# Shaping a Minibinder for a Putative DNA Glycosylase

The target is a putative 3-methyladenine DNA glycosylase from Bacilli, or possibly one domain of it. Its site spans strands, helices and loops, mixing hydrophobic side chains, charged groups and exposed backbone.

Target sequence: MNKSLGEFYTGRPTAEIAADLLGHELIYETPAGRISGWIVEAEAYLGEQDTAAHAFNGRYTAANAALYDAPGTIYIYILRGYYMLDIATQAEGTPQGILIRGIEPHQGLNLMQQNRDKPIPDVTNGPGKLTAAIGLQSKDLNRTLLGANNLTITADATRQPKQVLATSRVGVSDGSWQDRPLRYIVAGNPFVSASRKRDWDREQHGWQPDKTQK

Starting binder, 73 residues: MFTEEDVKQIIQTTKELVDELKEEGDEKYEDDLDVFIFYYNMLSYPVDNGEEADQGDVQLIYNYIQKFRKKKQ

This is the structural model for those sequences.
């Protein structure tokens, strides 16, 4: 029996899972074709004690219920007109999750640009940008498992970062957790949100040279 | 419809454009250089791994090359 995709999203701290997720491929199968990209930026949200998390202080609502479901459950919410894609982590009843914040296009860039008419890297270098680019513009997949439908993330990394950097999370308002290093990025990758050109690894985008890990 | 040989030609053209723009060093085309580096890698990756390139992506890149040639002339 093959390992379930959910096993990747538990058994370790959520922050470690978020860092490990960099280089895994997000794949969305659409009627127009396959759209995919490598994850280059992710944020960990550590649940009830995390002042920035939707489940802070045990908050449980219809809107955030996915966070309390099995590991690998898709959590979609809307923030300022953008769809945000989270993956619930840890055992059912433990409301931790990972926000996907940026992808580097692998397949279907033509479709991404039809959906979001912006050049690279602006087409996918942000959490609301990447969902618009892949056409994920509803909550229909909310509370479903990765791989049980047309949206999945590969269980193994297909690219390996040269270096993963940890920083504070973007847009986290005042609170005791605002400065915790729970945002992970592929150093030098242009598709990290708000990346500076002077920091780009122009030739390799912060990836190790091509390896057999697909 | 792009054949395997068409894709190889587009990859080679993209590489030549990357080399040309790097040599010239013209700030006017700095964004185009970044795009061509990305396109070169995106098309080369499936070919290097024995995969077929996405036809829509190849078309996108081909169209960008044609637009760029007109802009530069």
């Amino acid at each position: 029996m093959n390992k379930s995709l959910g096993e990747f999203y538990t058994g370790r701290p959520t922050a470690e899972i978020a860092a490990d997720l960099l280089g895994h491929e997000l794949i969305y199968e659409t009627p127009a074709g396959r759209i995919s990209g490598w994850i280059v930026e992710a944020e960990a949200y550590l649940g009830e004690q995390d002042t920035a998390a939707h489940a802070f202080n045990g908050r449980y609502t219809a809107a955030n219920a996915a966070l309390y479901d099995a590991p690998g459950t898709i959590y979609i919410y809307i923030l300022r007109g953008y769809y945000m894609l989270d993956i619930a982590t840890q055992a059912e009843g433990t409301p931790q999750g990972i926000l996907i914040r940026g992808i580097e296009p692998h397949q279907g860039l033509n479709l991404m640009q039809q959906n979001r008419d912006k050049p690279i890297p602006d087409v996918t270098n942000g959490p609301g940008k990447l969902t618009a680019a892949i056409g994920l513009q509803s909550k229909d997949l909310n509370r479903t498992l990765l791989g049980a439908n047309n949206l999945t993330i590969t269980a193994d990394a297909t690219r390996q970062p040269k270096q993963v950097l940890a920083t504070s999370r973007v847009g986290v308002s005042d609170g005791s957790w605002q400065d915790r290093p729970l945002r992970y990025i592929v150093a030098g990758n242009p598709f990290v949100s708000a990346s500076r050109k002077r920091d780009w690894d122009r030739e390799q985008h912060g990836w190790q040279p091509d390896k057999t890990q697909k | 419809m792009f054949t395997e040989e068409d894709v190889k030609q587009i990859i080679q053209t993209t590489k030549e454009l990357v080399d040309e723009l790097k040599e010239e060093g013209d700030e006017k085309y700095e964004d185009d250089l970044d795009v061509f580096i990305f396109y070169y890698n995106m098309l080369s990756y499936p070919v290097d791994n024995g995969e077929e390139a996405d036809q829509g992506d190849v078309q996108l890149i081909y169209n960008y090359i044609q637009k760029f040639r007109k802009k530069k002339q």

Every structure and outcome here is computed, and no affinity has been measured.

The binder's helix 2 supplies most of the starting contacts, joined by helix 1, helix 3 and a loop. Each step mutates the best binder so far, called the reference, and is judged against it. Residues belong to the binder unless marked as the target's.

## Helix 2 and its flanking helices

Step 1. Is Y45I/D57S likely to make the binder stickier toward the target?

Result: No, likely far less sticky, so the start remains the reference. On helix 2, Y45 rests against target W38, H106 and R159, whereas isoleucine only grazes the surface. On helix 3, D57 hydrogen-bonds to the backbone of target G108, L109 and N110, and serine loses those bonds. Either loss could be responsible.

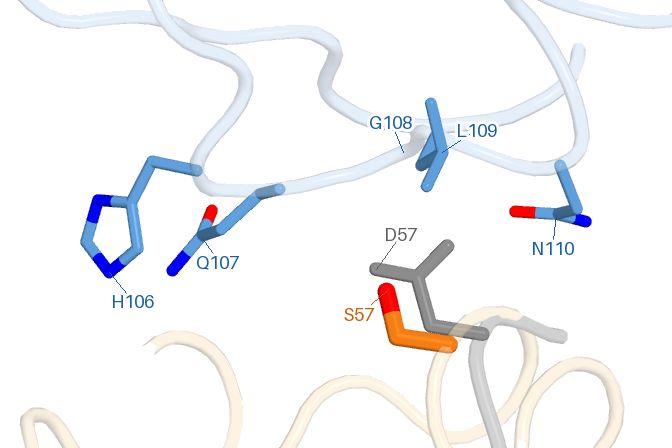
D57S is shown with the old side chain gray, the new one orange, and target H106 through N110 blue. Here and below, any dashes link polar atoms that lie close in one sampled model; only those that persist from model to model count as bonds in the text.

Step 2. Does N41L make the binder stick better?

Result: Yes, it improves predicted binding and becomes the reference. This helix 2 position trades a hydrogen bond to the backbone of target E203 for packing against target H205. Covering that ring with a nonpolar side chain may be worth more than a bond that water can also supply.

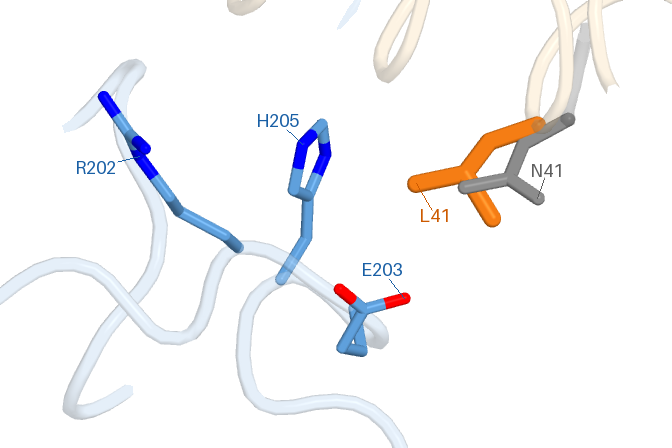
N41L is shown beside target R202, E203 and H205.

Step 3. Does the E4L/E23A variant bind more tightly or more loosely than the reference?

Result: More tightly, by prediction, and both mutations carry forward. Neither helix 1 position keeps a steady contact with the target before or after, so the contacts do not explain the gain.

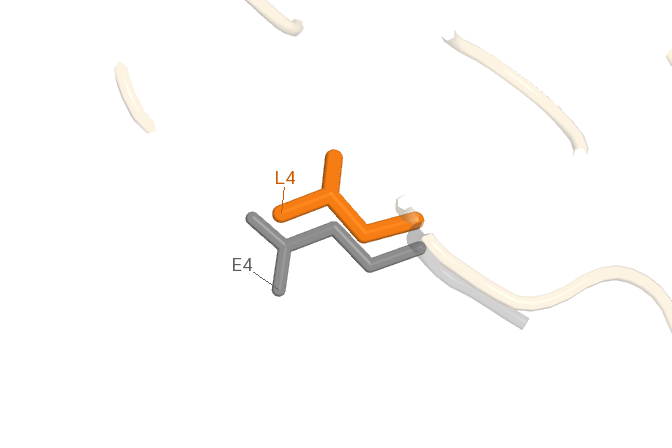
E4L is shown, with no target residue near enough to draw.

## Charged and polar contacts

Step 4. Is D34N/L41H/Y45R/D54S likely to make the binder stickier?

Result: No, likely less sticky. On helix 2, N34 lacks the aspartate's salt bridges to target K197 and R202, and H41 exchanges leucine's packing for a backbone hydrogen bond. R45 pairs with target D210 but brings its positive charge near target R159. Loop position 54 stays in only glancing contact. The blame cannot be divided among these mutations.

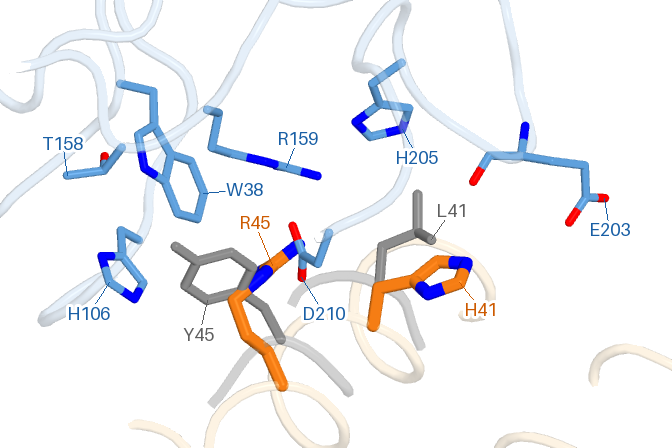
Y45R and L41H are shown with target residues including W38, R159, E203, H205 and D210.

Step 5. What is your view: does Y45Q/N49Q/E51H/D57Y improve binding?

Result: No, it makes predicted binding much worse. The variant cannot be placed reliably on the target, so its contacts are unknown. It replaces the Y45 ring, the backbone-binding D57, the lightly engaged N49 and loop residue E51, which hydrogen-bonds to target H106.

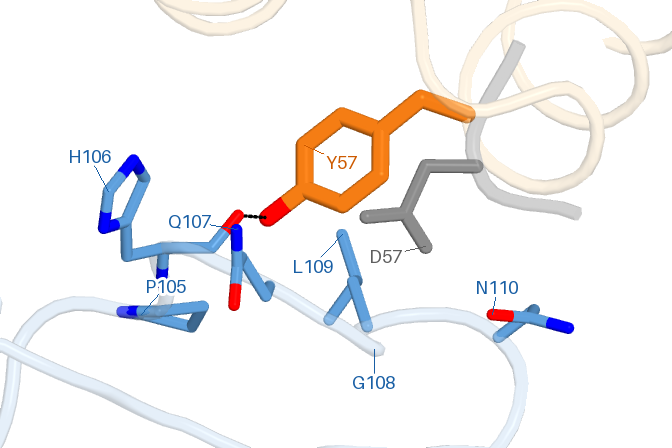
D57Y is shown beside target P105 through N110.

Step 6. Would you expect D34N/V35T to bind more tightly or more loosely?

Result: More loosely, in the model. N34 still touches target W200 and hydrogen-bonds to target R202, but a neutral amide cannot keep the salt bridges. Next door, polar threonine gives up most of valine's contact with target I120. Lost charge and lost packing are both plausible causes.

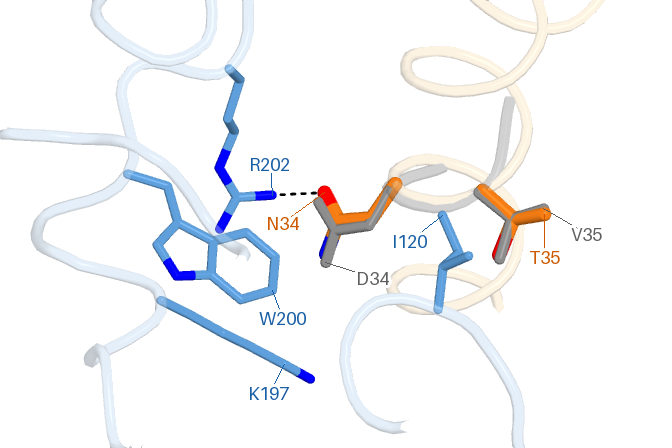
D34N and V35T are shown with target I120, K197, W200 and R202.

## Around target H106 and L109, and farther afield

Step 7. Is M42F likely to give a stickier binder?

Result: Yes, likely stickier, and it joins the reference. On helix 2, methionine lies against target L109, while phenylalanine also reaches target P105 and H106. The broad, rigid ring probably covers this patch better, even though F38 loses its own contact with target P105.

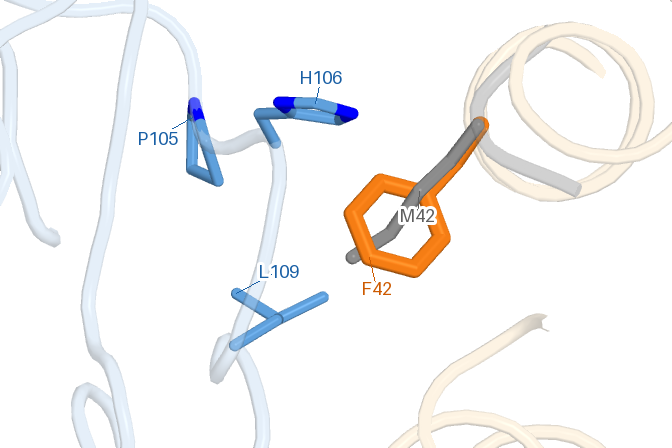
M42F is shown with target P105, H106 and L109.

Step 8. Does V18I help the binder stick?

Result: No, predicted binding stays roughly where it was, and V18 remains. This helix 1 position has no lasting contact with the target, whichever side chain it carries.

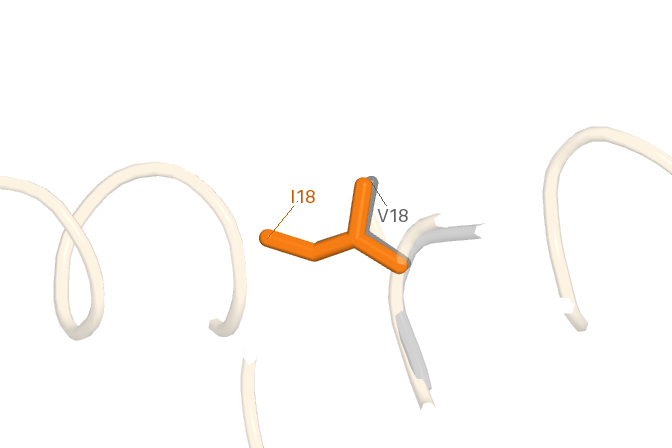
V18I is shown, with no target residue close enough to appear.

Step 9. Can you tell whether F42L/P46I/D54M/L60V binds more tightly or more loosely?

Result: More tightly than the reference, as computed, and the whole set carries forward. L42 sits against target W38 and H106, while I46, farther along helix 2, just brushes that histidine. In the loop, M54 replaces a hydrogen bond to target N110 with packing on target Q107 and G108. On helix 3, V60 keeps target N110 but releases target L109, which Y39 now meets. Better overall packing may explain the gain, but this step isolates no mutation.

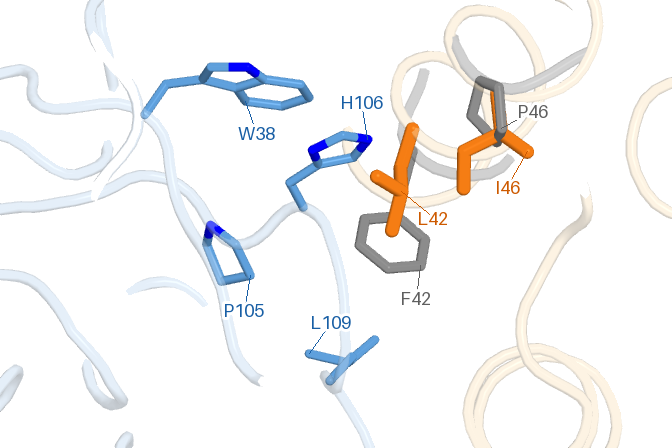
F42L and P46I are shown with target W38, P105, H106 and L109.

Step 10. Is F38V/D57E likely to make the binder stickier?

Result: No, likely much less sticky. From helix 2, F38 nestles among target P105, L109, I120, F191 and H205, and the smaller valine misses the proline and leucine. E57 keeps the negative charge but retains backbone bonding only to target G108, suggesting that the longer side chain fits poorly. Both mutations may contribute.

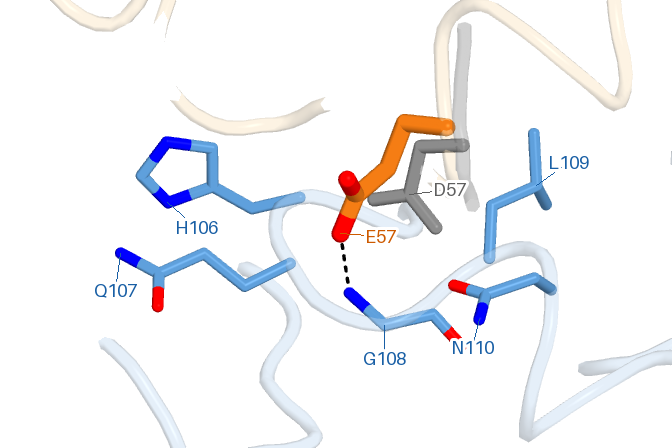
D57E is shown beside target H106 through N110.

Step 11. Does V60L make the binder stick better?

Result: No, modelled binding hardly moves, so V60 stays. Both side chains lean on target N110, and the extra carbon finds no new partner.

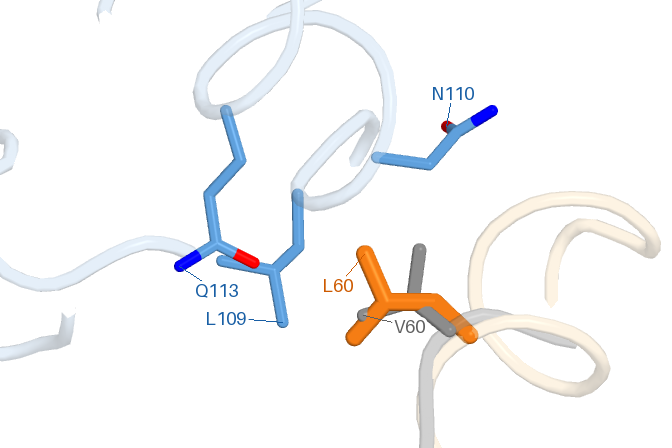
V60L is shown with target L109, N110 and Q113.

Step 12. Is F38W/Y45S/G56T/D57S tighter or looser than the reference?

Result: Far looser, by prediction. No trustworthy arrangement of the complex emerges, so we can reason only from the old contacts. The serines remove the Y45 ring and the D57 carboxylate, tryptophan may crowd the space F38 fills, and threonine adds bulk on helix 3 near target N110.

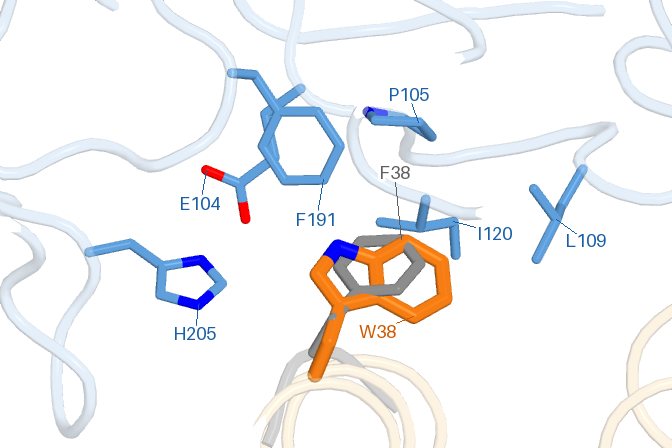
Binder mutation F38W is shown with target E104, P105, L109, I120, F191 and H205.

## The target's W200 to H205 loop and its N110 edge

Step 13. Is D34V/L41K likely to be stickier?

Result: No, likely less sticky. Valine preserves contact with target W200 but forfeits the salt bridges to target K197 and R202. Where L41 lies along target E203, Q204 and H205, lysine merely skims the glutamate and forms no compensating salt bridge.

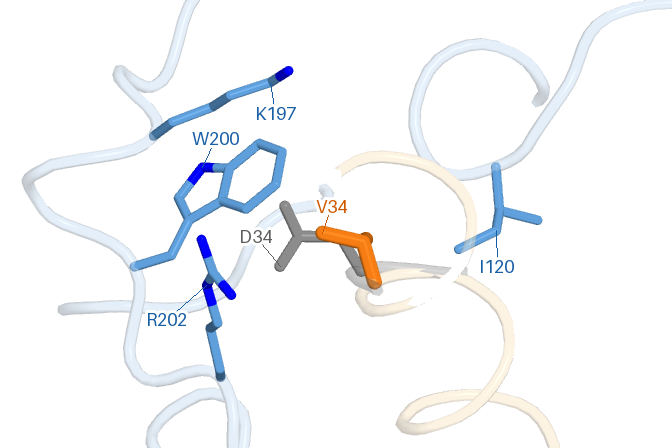
D34V is shown with target I120, K197, W200 and R202.

Step 14. Would you say V60M improves binding?

Result: No, computed binding is about the same, and the reference stands. Methionine reaches target L109 as well as N110, so an added contact need not bring a gain.

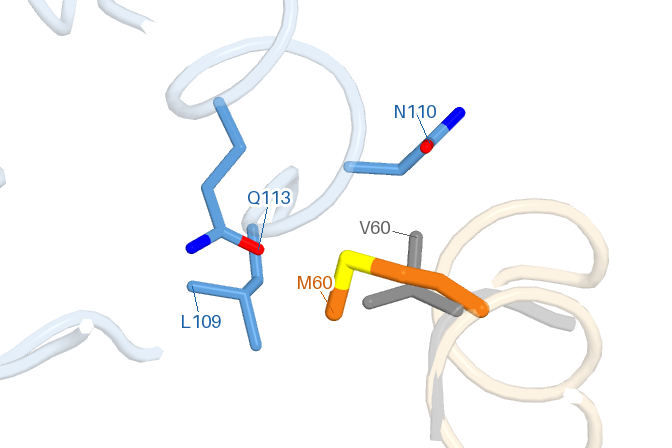
V60M is shown with target L109, N110 and Q113.

Step 15. Does the L41Y variant bind more tightly or more loosely?

Result: More loosely, the prediction says. Tyrosine keeps target E203 but loses target Q204 and H205, and F38 slips off target L109. Of the residues tried at position 41, only leucine packs against target H205, which may be why it is favored.

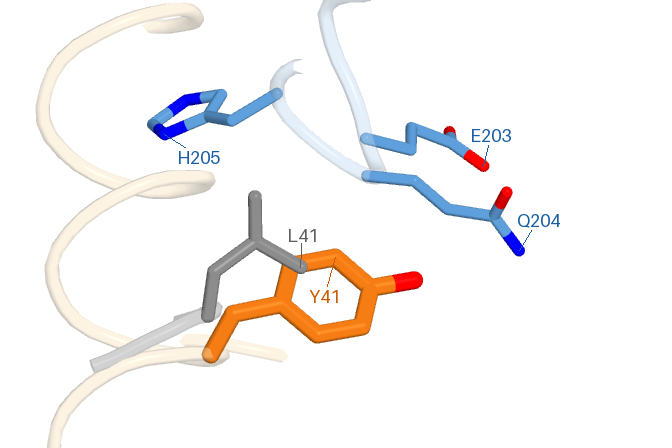
L41Y is shown with target E203, Q204 and H205.

Step 16. Is M54N/V60L likely to make the binder stickier?

Result: No, likely unchanged, and neither mutation is kept. Asparagine gives up methionine's packing on target Q107 and G108, while L60 still meets target N110. Since V60L alone is also neutral, the M54 contacts appear dispensable.

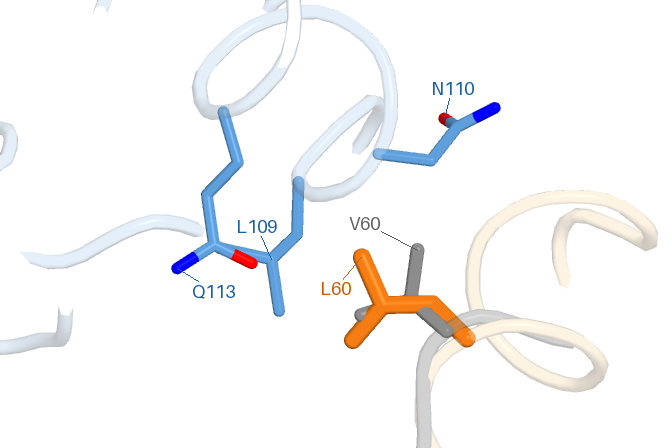
V60L is shown beside target L109, N110 and Q113.

Step 17. Does D34L/F38N/L42Y/G56T make the binder stick better?

Result: No, predicted binding is far worse. L34 cannot form the salt bridges, and N38 hydrogen-bonds to target H205 but abandons target P105, L109 and F191. Y42 gains a hydrogen bond to the backbone of target H106, and T56 settles against target N110. These additions apparently cannot repay the lost charge and hydrophobic burial.

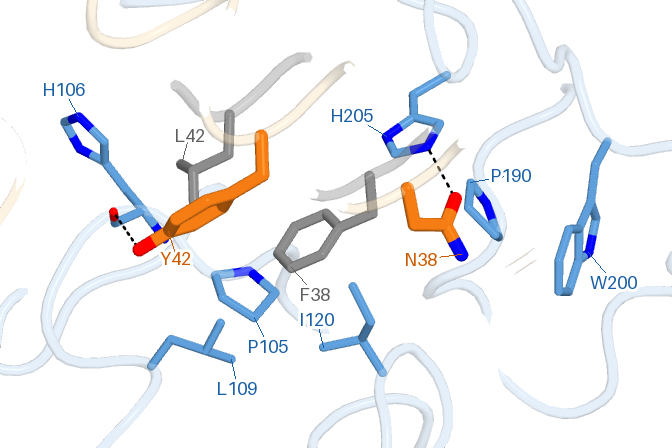
F38N and L42Y are shown with target residues including P105, H106, L109, I120 and H205.

## The interface as a whole

The best design is the reference from step 9, carrying E4L/E23A/N41L/M42L/P46I/D54M/L60V. It is predicted to bind far better than the start, with a confidently modelled interface.

Final sequence: MFTLEDVKQIIQTTKELVDELKAEGDEKYEDDLDVFIFYYLLLSYIVDNGEEAMQGDVQVIYNYIQKFRKKKQ

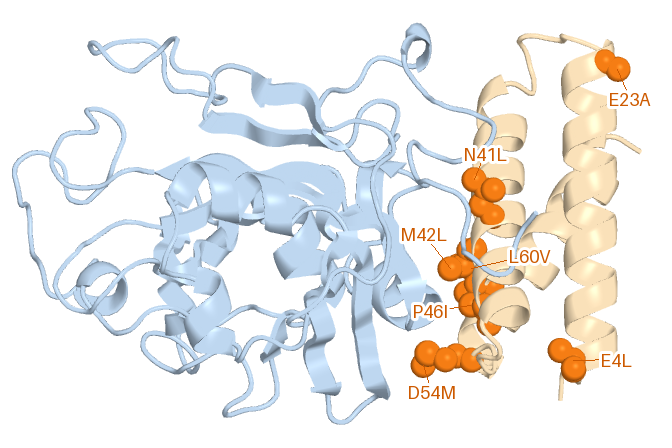
The final complex is shown with the target pale blue, the binder pale orange, and side chains that differ from the start as orange spheres.

What, then, does this target want? The predictions favor phenylalanine at 38, in the patch around target I120 and F191, and tyrosine at 45, against target W38, H106 and R159. They favor aspartate at 34, paired with target K197 and R202, and at 57, holding the backbone of target G108 through N110. Every variant altering these positions fares worse, though always with several mutations at once, so their individual weights are uncertain.

Single mutations support leucine at 41 over asparagine or tyrosine, and phenylalanine at 42 over methionine. Leucine also serves at 42 in the best combination. Position 60 accepts valine, leucine or methionine, and position 54 accepts methionine or asparagine.

The predictions argue against neutralizing D34, changing the length or charge of D57, replacing the rings at 38 and 45 with small or polar side chains, and trading leucine's packing at 41 for a polar contact.